User: The target is a signaling protein from Hungatella: MIKITNQANLKFQMMSDNLQVGILKCRIDEYLSIEEMNDGFVQLSGYTAEDMEHCFKNRLSACIYEEDLSVFQSLQAGIAQGKIYATAEYRITGKDTEIRWYRLLALTQFDDTGKPSSAIGIIFNIDDGCDYIQGYLIGKPVPPDQFKR
The starting antibody Fv, numbered sequentially along each chain: VH: EVQLQESGPSLVKPSQTLSLTCSVTGDSSRIGYWSWIRKFPGNKLEYMGYIHIVGTTKYHPSLKSRISITRDTSKNQYYLQLNSVTTEDTATYYCASNYLKVWGAGTTVTVSS VL: DIVLTQSPATLSVTPGDSVSLSCRASQSVKNYLHWYQQKSHESPRLLIKYATTLVSGIPSRFSGSGSGTDFTLSINSVETEDFGMYFCQQFKSGPYTFGGGTKLEIK

Structure prediction before any mutation:
Amino acid sequence: MIKITNQANLKFQMMSDNLQVGILKCRIDEYLSIEEMNDGFVQLSGYTAEDMEHCFKNRLSACIYEEDLSVFQSLQAGIAQGKIYATAEYRITGKDTEIRWYRLLALTQFDDTGKPSSAIGIIFNIDDGCDYIQGYLIGKPVPPDQFKR
Amino acid sequence: EVQLQESGPSLVKPSQTLSLTCSVTGDSSRIGYWSWIRKFPGNKLEYMGYIHIVGTTKYHPSLKSRISITRDTSKNQYYLQLNSVTTEDTATYYCASNYLKVWGAGTTVTVSS
Amino acid sequence: DIVLTQSPATLSVTPGDSVSLSCRASQSVKNYLHWYQQKSHESPRLLIKYATTLVSGIPSRFSGSGSGTDFTLSINSVETEDFGMYFCQQFKSGPYTFGGGTKLEIK
């Protein structure tokens, strides 16, 4: 039974099924290993839960385009250090071999002792947004208030 | 880090099946797909098709009826099979990693009687 | 399939000349285009990745420009070692395709 006090998870699951948004529940490990995923992730990435388990050991990092892995790792490090949320934009290689841009919003979940225990990932396609983020991430100063949250 | 090497026969008779193996060494845990490419006499390159690590394949339309690309993930090997070859299939055959970033050395196959 | 048209088919030059090789795509491939050099009996060698990024170890006389449908490989002051075939290749959408190539040869 889904807890009502976790309304963000319920709201995102309902909205993602209607709005083509990927929702993941991940362990906070080096790979952001996937424990749960919605159909929106399958539609966006082309990878089923079976694909993720059998070919990628459920590792979200394994889907990330190799040139963008450092961006993903910085997001993971922030979550593991206890940031309430983190965002990143990176590419995923689809099952059809096409490279597509995605934005990940990772929301940290904390255990009863206050330590990071899991993350909720919200993923959506941003294919045309890469020009701004690429410029800011590669070498230009990025004011914190200019990131969409 | 990823290294590829093609192996197989250098001579195949017309109407037979060409079978080649791509052996992959190095860290391939993140490689999404493996491709076969051939270079004809006259230096024209043709992308033959790929196999994704999840097993999905896609083939060049002109080869679709006679090509098969398969894999053995436990051996880290990828296979090309081309049926009913003719002299027009004489080429140097390459395997390559994601986005054709890393290529094997290639193996020349002659189709003649 | 995305068709890549390279021109010219053959380019005859003297060492020291500067040249530009063209690759045109039948539809946008954004920046998902590589340039390769292939000398006789060798595997293709990646020169330029993502249309404009020079690969480590490739001489700075090589450069790439363009995006979308029109791409150019430039060689500033051709050296004798540069003669051979040059291919563009798109990796935006499968099946990936190659241009027909430009042969760079000594005049």
């Amino acid at each position: 039974m889904i807890k009502i006090t976790n309304q963000a998870n319920l709201k995102f699951q309902m909205m993602s099924d209607n709005l083509q948004v990927g929702i993941l529940k991940c362990r906070i490990d080096e790979y952001l290993s996937i424990e749960e995923m919605n159909d929106g992730f399958v539609q966006l990435s082309g990878y089923t839960a079976e694909d993720m388990e059998h070919c990628f050991k459920n590792r979200l990092s394994a889907c990330i385009y190799e040139e963008d892995l450092s961006v993903f790792q910085s997001l993971q490090a922030g979550i593991a250090q206890g940031k309430i949320y983190a965002t990143a934009e990176y590419r995923i290689t689809g099952k059809d071999t096409e490279i597509r841009w995605y934005r990940l919003l990772a929301l940290t979940q904390f255990d009863d002792t206050g330590k990071p225990s899991s993350a909720i990932g919200i993923i959506f396609n941003i294919d045309d947004g890469c020009d701004y983020i690429q410029g800011y991430l590669i070498g230009k100063p990025v004011p914190p208030d200019q990131f969409k949250r | 880090e990823v290294q590829l090497q093609e192996s197989g026969p250098s001579l195949v008779k017309p109407s037979q099946t060409l079978s080649l193996t791509c052996s992959v060494t190095g860290d391939s845990s993140r490689i999404g797909y493996w491709s076969w490419i051939r270079k004809f006499p006259g230096n024209k390159l043709e992308y033959m098709g790929y196999i994704h690590i999840v097993g999905t394949t896609k083939y060049h339309p002109s080869l679709k009826s006679r090509i098969s690309i398969t894999r053995d993930t436990s051996k880290n090997q990828y296979y090309l099979q081309l049926n009913s070859v003719t002299t027009e299939d004489t080429a140097t055959y390459y395997c390559a990693s994601n986005y054709l970033k890393v290529w094997g050395a290639g193996t020349t196959v002659t189709v003649s009687s | 399939d995305i068709v890549l048209t390279q021109s010219p088919a053959t380019l005859s030059v003297t060492p020291g000349d500067s040249v530009s090789l063209s690759c045109r795509a039948s539809q946008s491939v954004k920046n998902y285009l590589h340039w390769y050099q292939q000398k006789s009996h060798e595997s293709p060698r990646l020169l330029i990745k993502y249309a404009t990024t020079l690969v480590s170890g490739i001489p700075s006389r090589f450069s790439g420009s363009g995006s979308g449908t029109d791409f150019t490989l430039s060689i500033n002051s051709v050296e004798t070692e540069d003669f051979g075939m040059y291919f563009c290749q798109q990796f935006k959408s499968g099946p990936y395709t190659f241009g027909g190539g430009t042969k760079l040869e000594i005049k």

Model: All structures and effects on binding here are computed predictions, not measurements.

User: True or false: compared with the starting sequence, VH V54Y + VL G94H changes binding very little.

Model: False; predicted binding deteriorates sharply. In the parent sequence, VH Val54 in CDR-H2 nestles against target Tyr47, Asp51, Cys55, Phe56 and Lys95, while VL Gly94 grazes target Asp96 and Thr97. Larger rings may crowd these sites, but the design has no reliable pose to inspect.

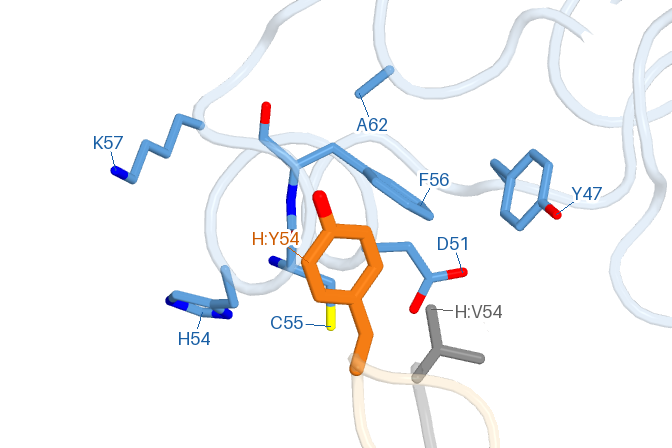
VH V54Y overlaid on the parent pose near target Tyr47, Cys55 and Phe56, with the old side chain gray, the new orange and the target blue. In every panel, a dashed line is a polar contact in that particular model; the discussion ignores those that don't recur across predictions.

User: Tell me whether VH G32K + Y33F gains or loses affinity.

Model: It gains predicted affinity and becomes the parent sequence. In CDR-H1, VH Gly32 has no steady contact, whereas lysine hydrogen-bonds to the backbone of target Ala62 and Ile64 and lies against Cys63 and Thr93. VH Phe33 keeps target Thr97 and adds Thr93. The added reach plausibly outweighs the backbone bonds VH Arg30 loses, though neither replacement is tested alone.

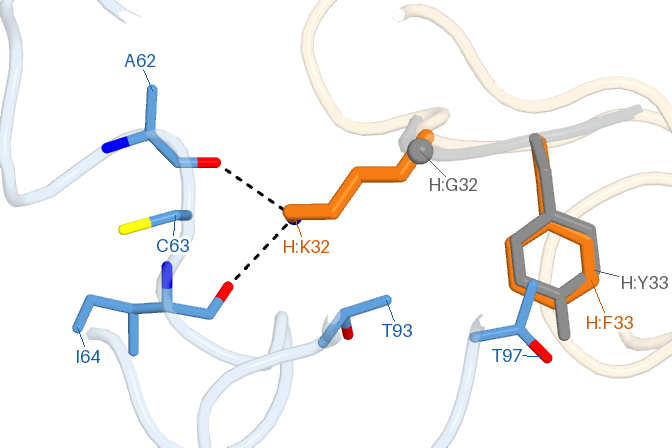
VH G32K + Y33F with target Ala62, Ile64, Thr93 and Thr97.

User: Would VH R30K + F33D + K101N be expected to raise or lower binding?

Model: Lower it greatly, most likely; no dependable pose emerges. VH Arg30 has little contact to lose, but the design gives up VH Phe33's packing on target Thr93 and Thr97 and VH Lys101's salt bridge to target Glu66. Either loss could matter.

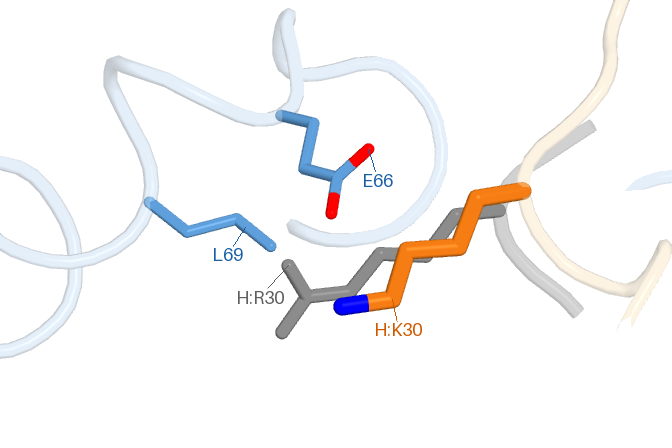
VH R30K with target Glu66 and Leu69.

User: True or false: VH V54T + Y99D + VL S93T changes binding very little.

Model: False; modelled binding deteriorates, in a different pose. VH Tyr99 in CDR-H3 contacts target Tyr65, Thr93, Thr97 and Ile99, while aspartate meets Lys95 and Asp96 instead. VH Thr54 only brushes target Cys55, and VL Thr93 lacks serine's hydrogen bond to target Glu98. Lost nonpolar packing may contribute.

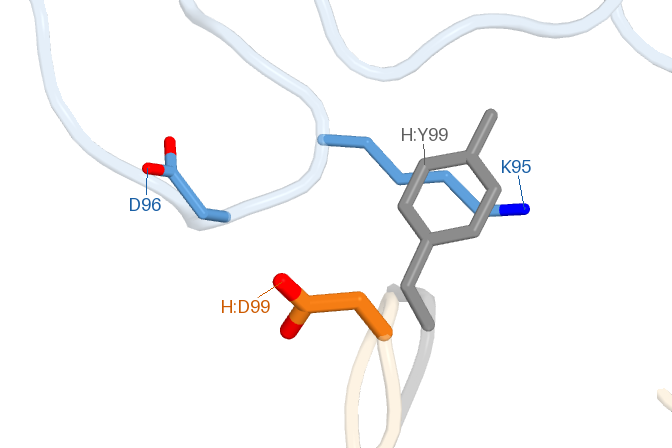
VH Y99D with target Lys95 and Asp96, the parent overlaid on the new pose.

User: Does VH I53Y + VL Y50W gain or lose affinity?

Model: It loses much predicted affinity, and its placement is uncertain. In the parent sequence, VH Ile53 rests on target Phe56, and VL Tyr50 in CDR-L2 packs and hydrogen-bonds with target Tyr65. Both replacements add bulk that may not fit.

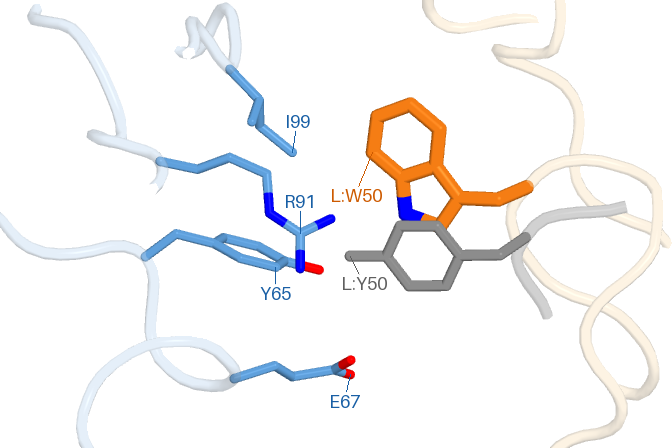
VL Y50W overlaid on the parent pose near target Tyr65 and Glu67.

User: Would VL L33F + G94T be expected to raise or lower binding?

Model: Raise it, most likely, making this the parent sequence. VL position 33 has no steady contact either way, and VL Thr94 in CDR-L3 merely grazes target Thr97. Target Glu67 gains a hydrogen bond from VL Tyr50 but loses its salt bridge to VL Lys49. The contacts do not readily explain the gain.

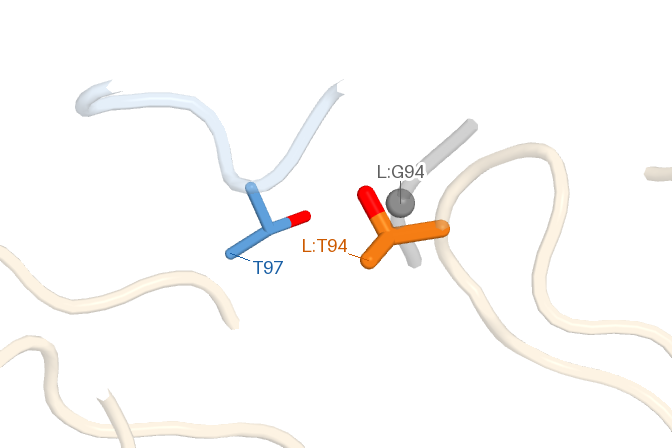
VL G94T with target Thr97.

User: True or false: VH R30I + K32I + H52F changes binding very little.

Model: False; computed binding deteriorates steeply. VH position 30 stays marginal. VH Ile32 keeps target Thr93 but loses lysine's backbone bonds. VH Phe52 packs more widely than histidine, yet forfeits hydrogen bonds to target Tyr47 and the Gly94 backbone. Packing apparently cannot replace these polar anchors.

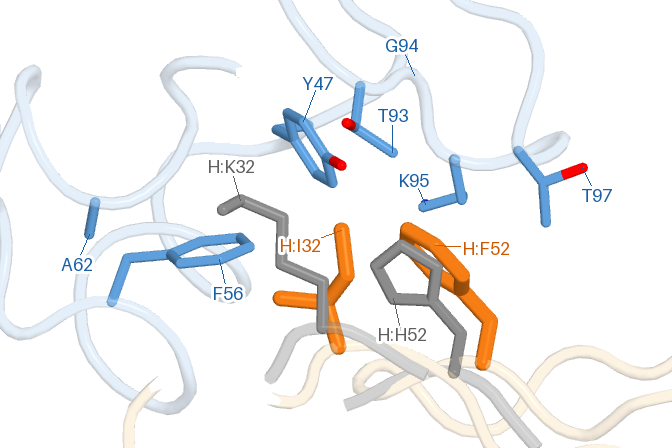
VH K32I + H52F with target Tyr47, Ala62, Thr93 and Gly94.

User: Tell me whether VH K32W + Y50M gains or loses affinity.

Model: Neither; predicted affinity is about unchanged, so the parent sequence stays. VH Trp32 still donates a hydrogen bond to the target Ala62 backbone and packs against Phe56, Ile64 and Thr93. VH Met50 touches target Thr97, as tyrosine does. VH Arg30 regains its backbone bonds while bonds to target Glu66 and Glu67 disappear, perhaps an even trade.

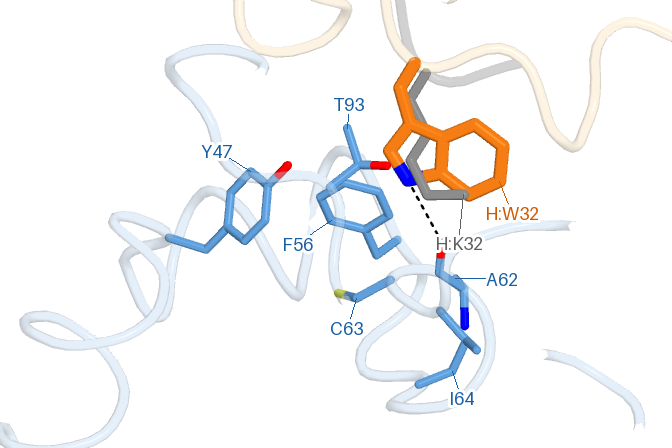
VH K32W with target Phe56, Ala62, Ile64 and Thr93.

User: Would VH F33S + V54Y + T56N be expected to raise or lower binding?

Model: Lower it greatly, most likely, with no trustworthy pose. VH Thr56 only skims target Lys95, but serine removes the VH Phe33 ring from target Thr97, and tyrosine again enters VH Val54's seemingly snug site. Crowding is plausible but unproven.

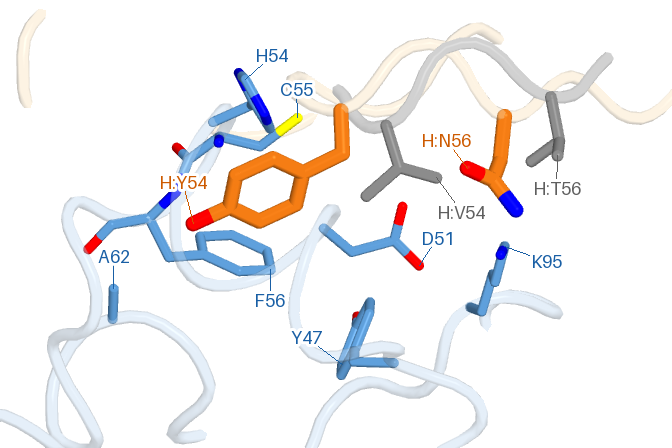
VH V54Y + T56N overlaid on the parent pose near target Tyr47, Cys55 and Lys95.

User: True or false: VH H52Y + T56Y + Y99S changes binding very little.

Model: False; predicted binding deteriorates heavily and the pose shifts. VH Tyr52 keeps the bond to target Tyr47 but loses that to Gly94, and VH Tyr56 reaches target Asp96 and Thr97. VH Ser99 abandons tyrosine's whole network, and VH Lys32 loses several contacts. The new rings seemingly cannot compensate.

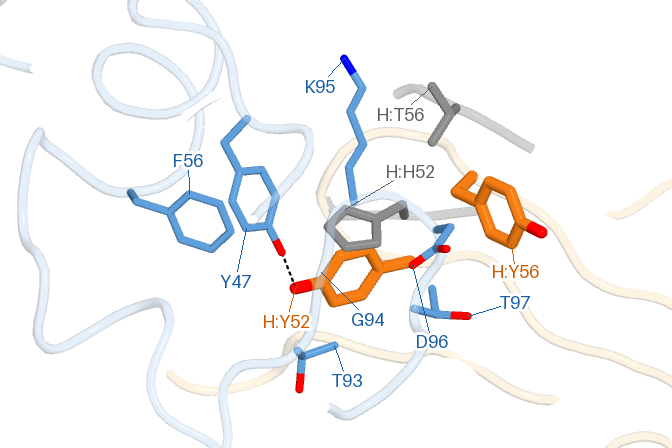
VH H52Y + T56Y with target Tyr47, Asp96 and Thr97.

User: Does VH S28T + VL K30S + Y96F gain or lose affinity?

Model: It gains predicted affinity and becomes the parent sequence. VH position 28 and VL position 30 make no steady contact before or after. VL Phe96 sheds tyrosine's hydrogen bond to target Thr97, while VH Phe33 picks up target Thr93. That bond looks dispensable, but the source of the gain is unclear.

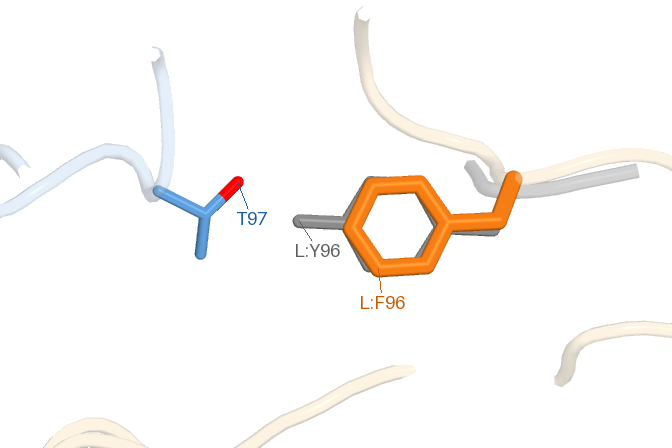
VL Y96F with target Thr97.

User: Would VH Y50R + VL F91L be expected to raise or lower binding?

Model: Lower it substantially, most likely. VH Arg50 still touches target Thr97 but may bring positive charge uncomfortably near Lys95. In CDR-L3, VL Leu91 hardly reaches target Ile99, which phenylalanine packs against, suggesting that a smaller side chain leaves a gap.

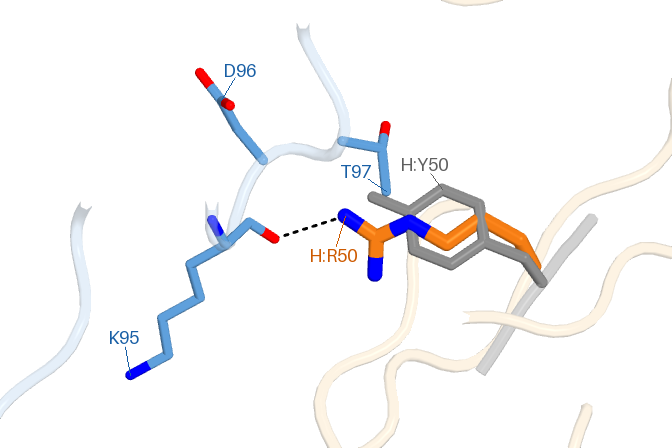
VH Y50R with target Lys95, Asp96 and Thr97.

User: True or false: VH Y99K + VL Y32F + Y50R changes binding very little.

Model: False; modelled binding deteriorates severely, leaving no credible pose. The design loses VH Tyr99's ring and the hydroxyls of VL Tyr32 and VL Tyr50. In the parent sequence, VL Tyr32 hydrogen-bonds to target Arg91, and VL Tyr50 to target Glu66 and Glu67. Any of these losses could contribute.

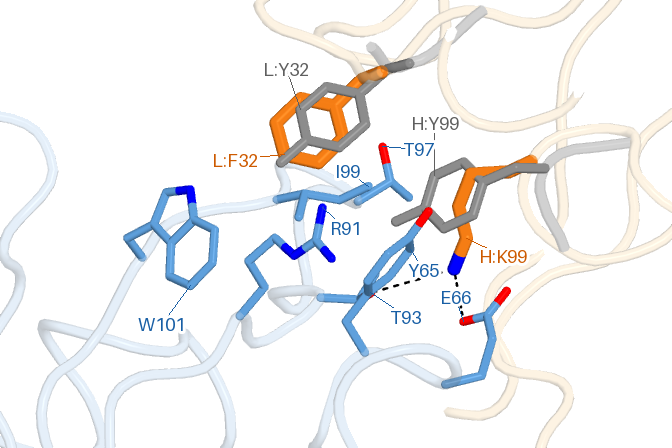
VH Y99K + VL Y32F with target Tyr65, Arg91, Thr93 and Ile99.

User: Tell me whether VL Y50F + F96E gains or loses affinity.

Model: It loses much predicted affinity. Lacking a hydroxyl, VL Phe50 gives up the bonds to target Glu66 and Glu67 and leans on Tyr65 and Arg91. VL Glu96 loses phenylalanine's light touch on target Thr97, and its charge may suit the nearby target Asp96 and Glu98 poorly.

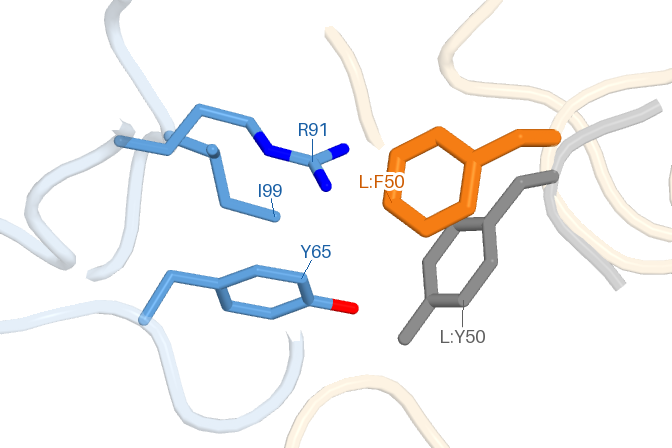
VL Y50F with target Tyr65 and Arg91, the parent overlaid on the new pose.

User: Would VH Y50R + Y99R be expected to raise or lower binding?

Model: Lower it greatly, most likely. VH Arg50 again retains target Thr97. VH Arg99 keeps target Tyr65, Ile99 and the Thr97 backbone bond, but loses both packing and hydrogen bonding with Thr93. A flexible, charged side chain may fill tyrosine's place poorly, though the two arginines' effects cannot be separated.

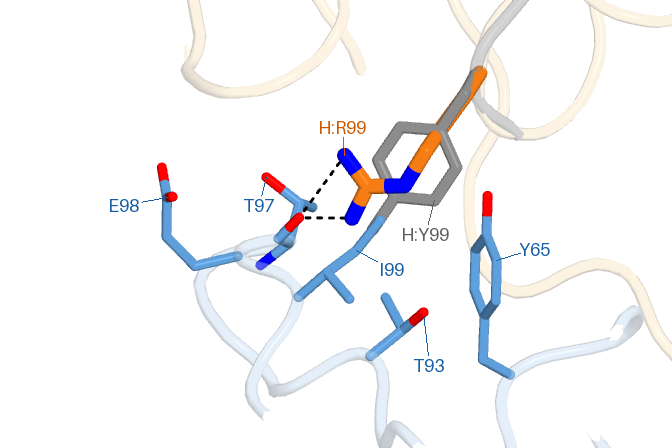
VH Y99R with target Tyr65, Thr93, Thr97 and Ile99, the parent overlaid on the new pose.

User: Which design is best overall, and what does this target want?

Model: The best carries VH S28T + G32K + Y33F and VL K30S + L33F + G94T + Y96F, with a confidently modelled interface and far better predicted binding than the start.
Its sequence: VH: EVQLQESGPSLVKPSQTLSLTCSVTGDTSRIKFWSWIRKFPGNKLEYMGYIHIVGTTKYHPSLKSRISITRDTSKNQYYLQLNSVTTEDTATYYCASNYLKVWGAGTTVTVSS VL: DIVLTQSPATLSVTPGDSVSLSCRASQSVSNYFHWYQQKSHESPRLLIKYATTLVSGIPSRFSGSGSGTDFTLSINSVETEDFGMYFCQQFKSTPFTFGGGTKLEIK

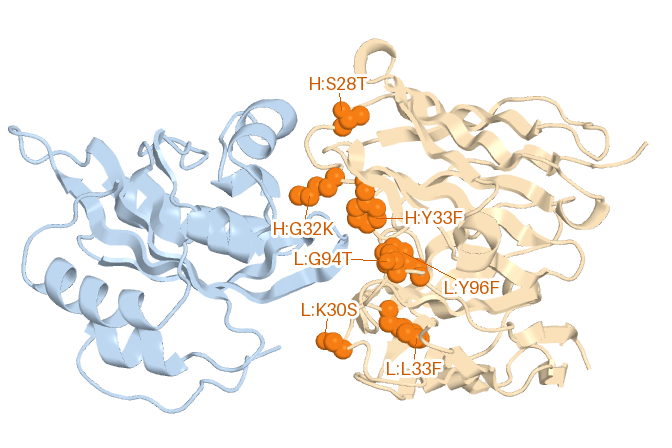
The final complex, with the target pale blue, the binder pale orange and changed side chains as orange spheres.

The predictions favor aromatic packing on the target's strand residues Thr93, Thr97 and Ile99, supplied by VH Phe33, VH Tyr99 and VL Phe91. They favor a long hydrogen-bond donor at VH 32, lysine or possibly tryptophan, reaching the target Ala62 backbone. Beside target Tyr47, Cys55 and Phe56, they favor VH His52 for hydrogen bonding and compact, nonpolar VH Ile53 and VH Val54. Polar partners complete the interface: VL Tyr32 for target Arg91, and VL Tyr50, VH Asn98 and VH Lys101 for target Glu66 and Glu67.

The predictions disfavor replacing VH Tyr99 or VL Tyr50, small polar residues at VH 33, arginine at VH 50, and tyrosine at VH 53 or 54. Every design combines replacements, so each single-position preference remains an inference.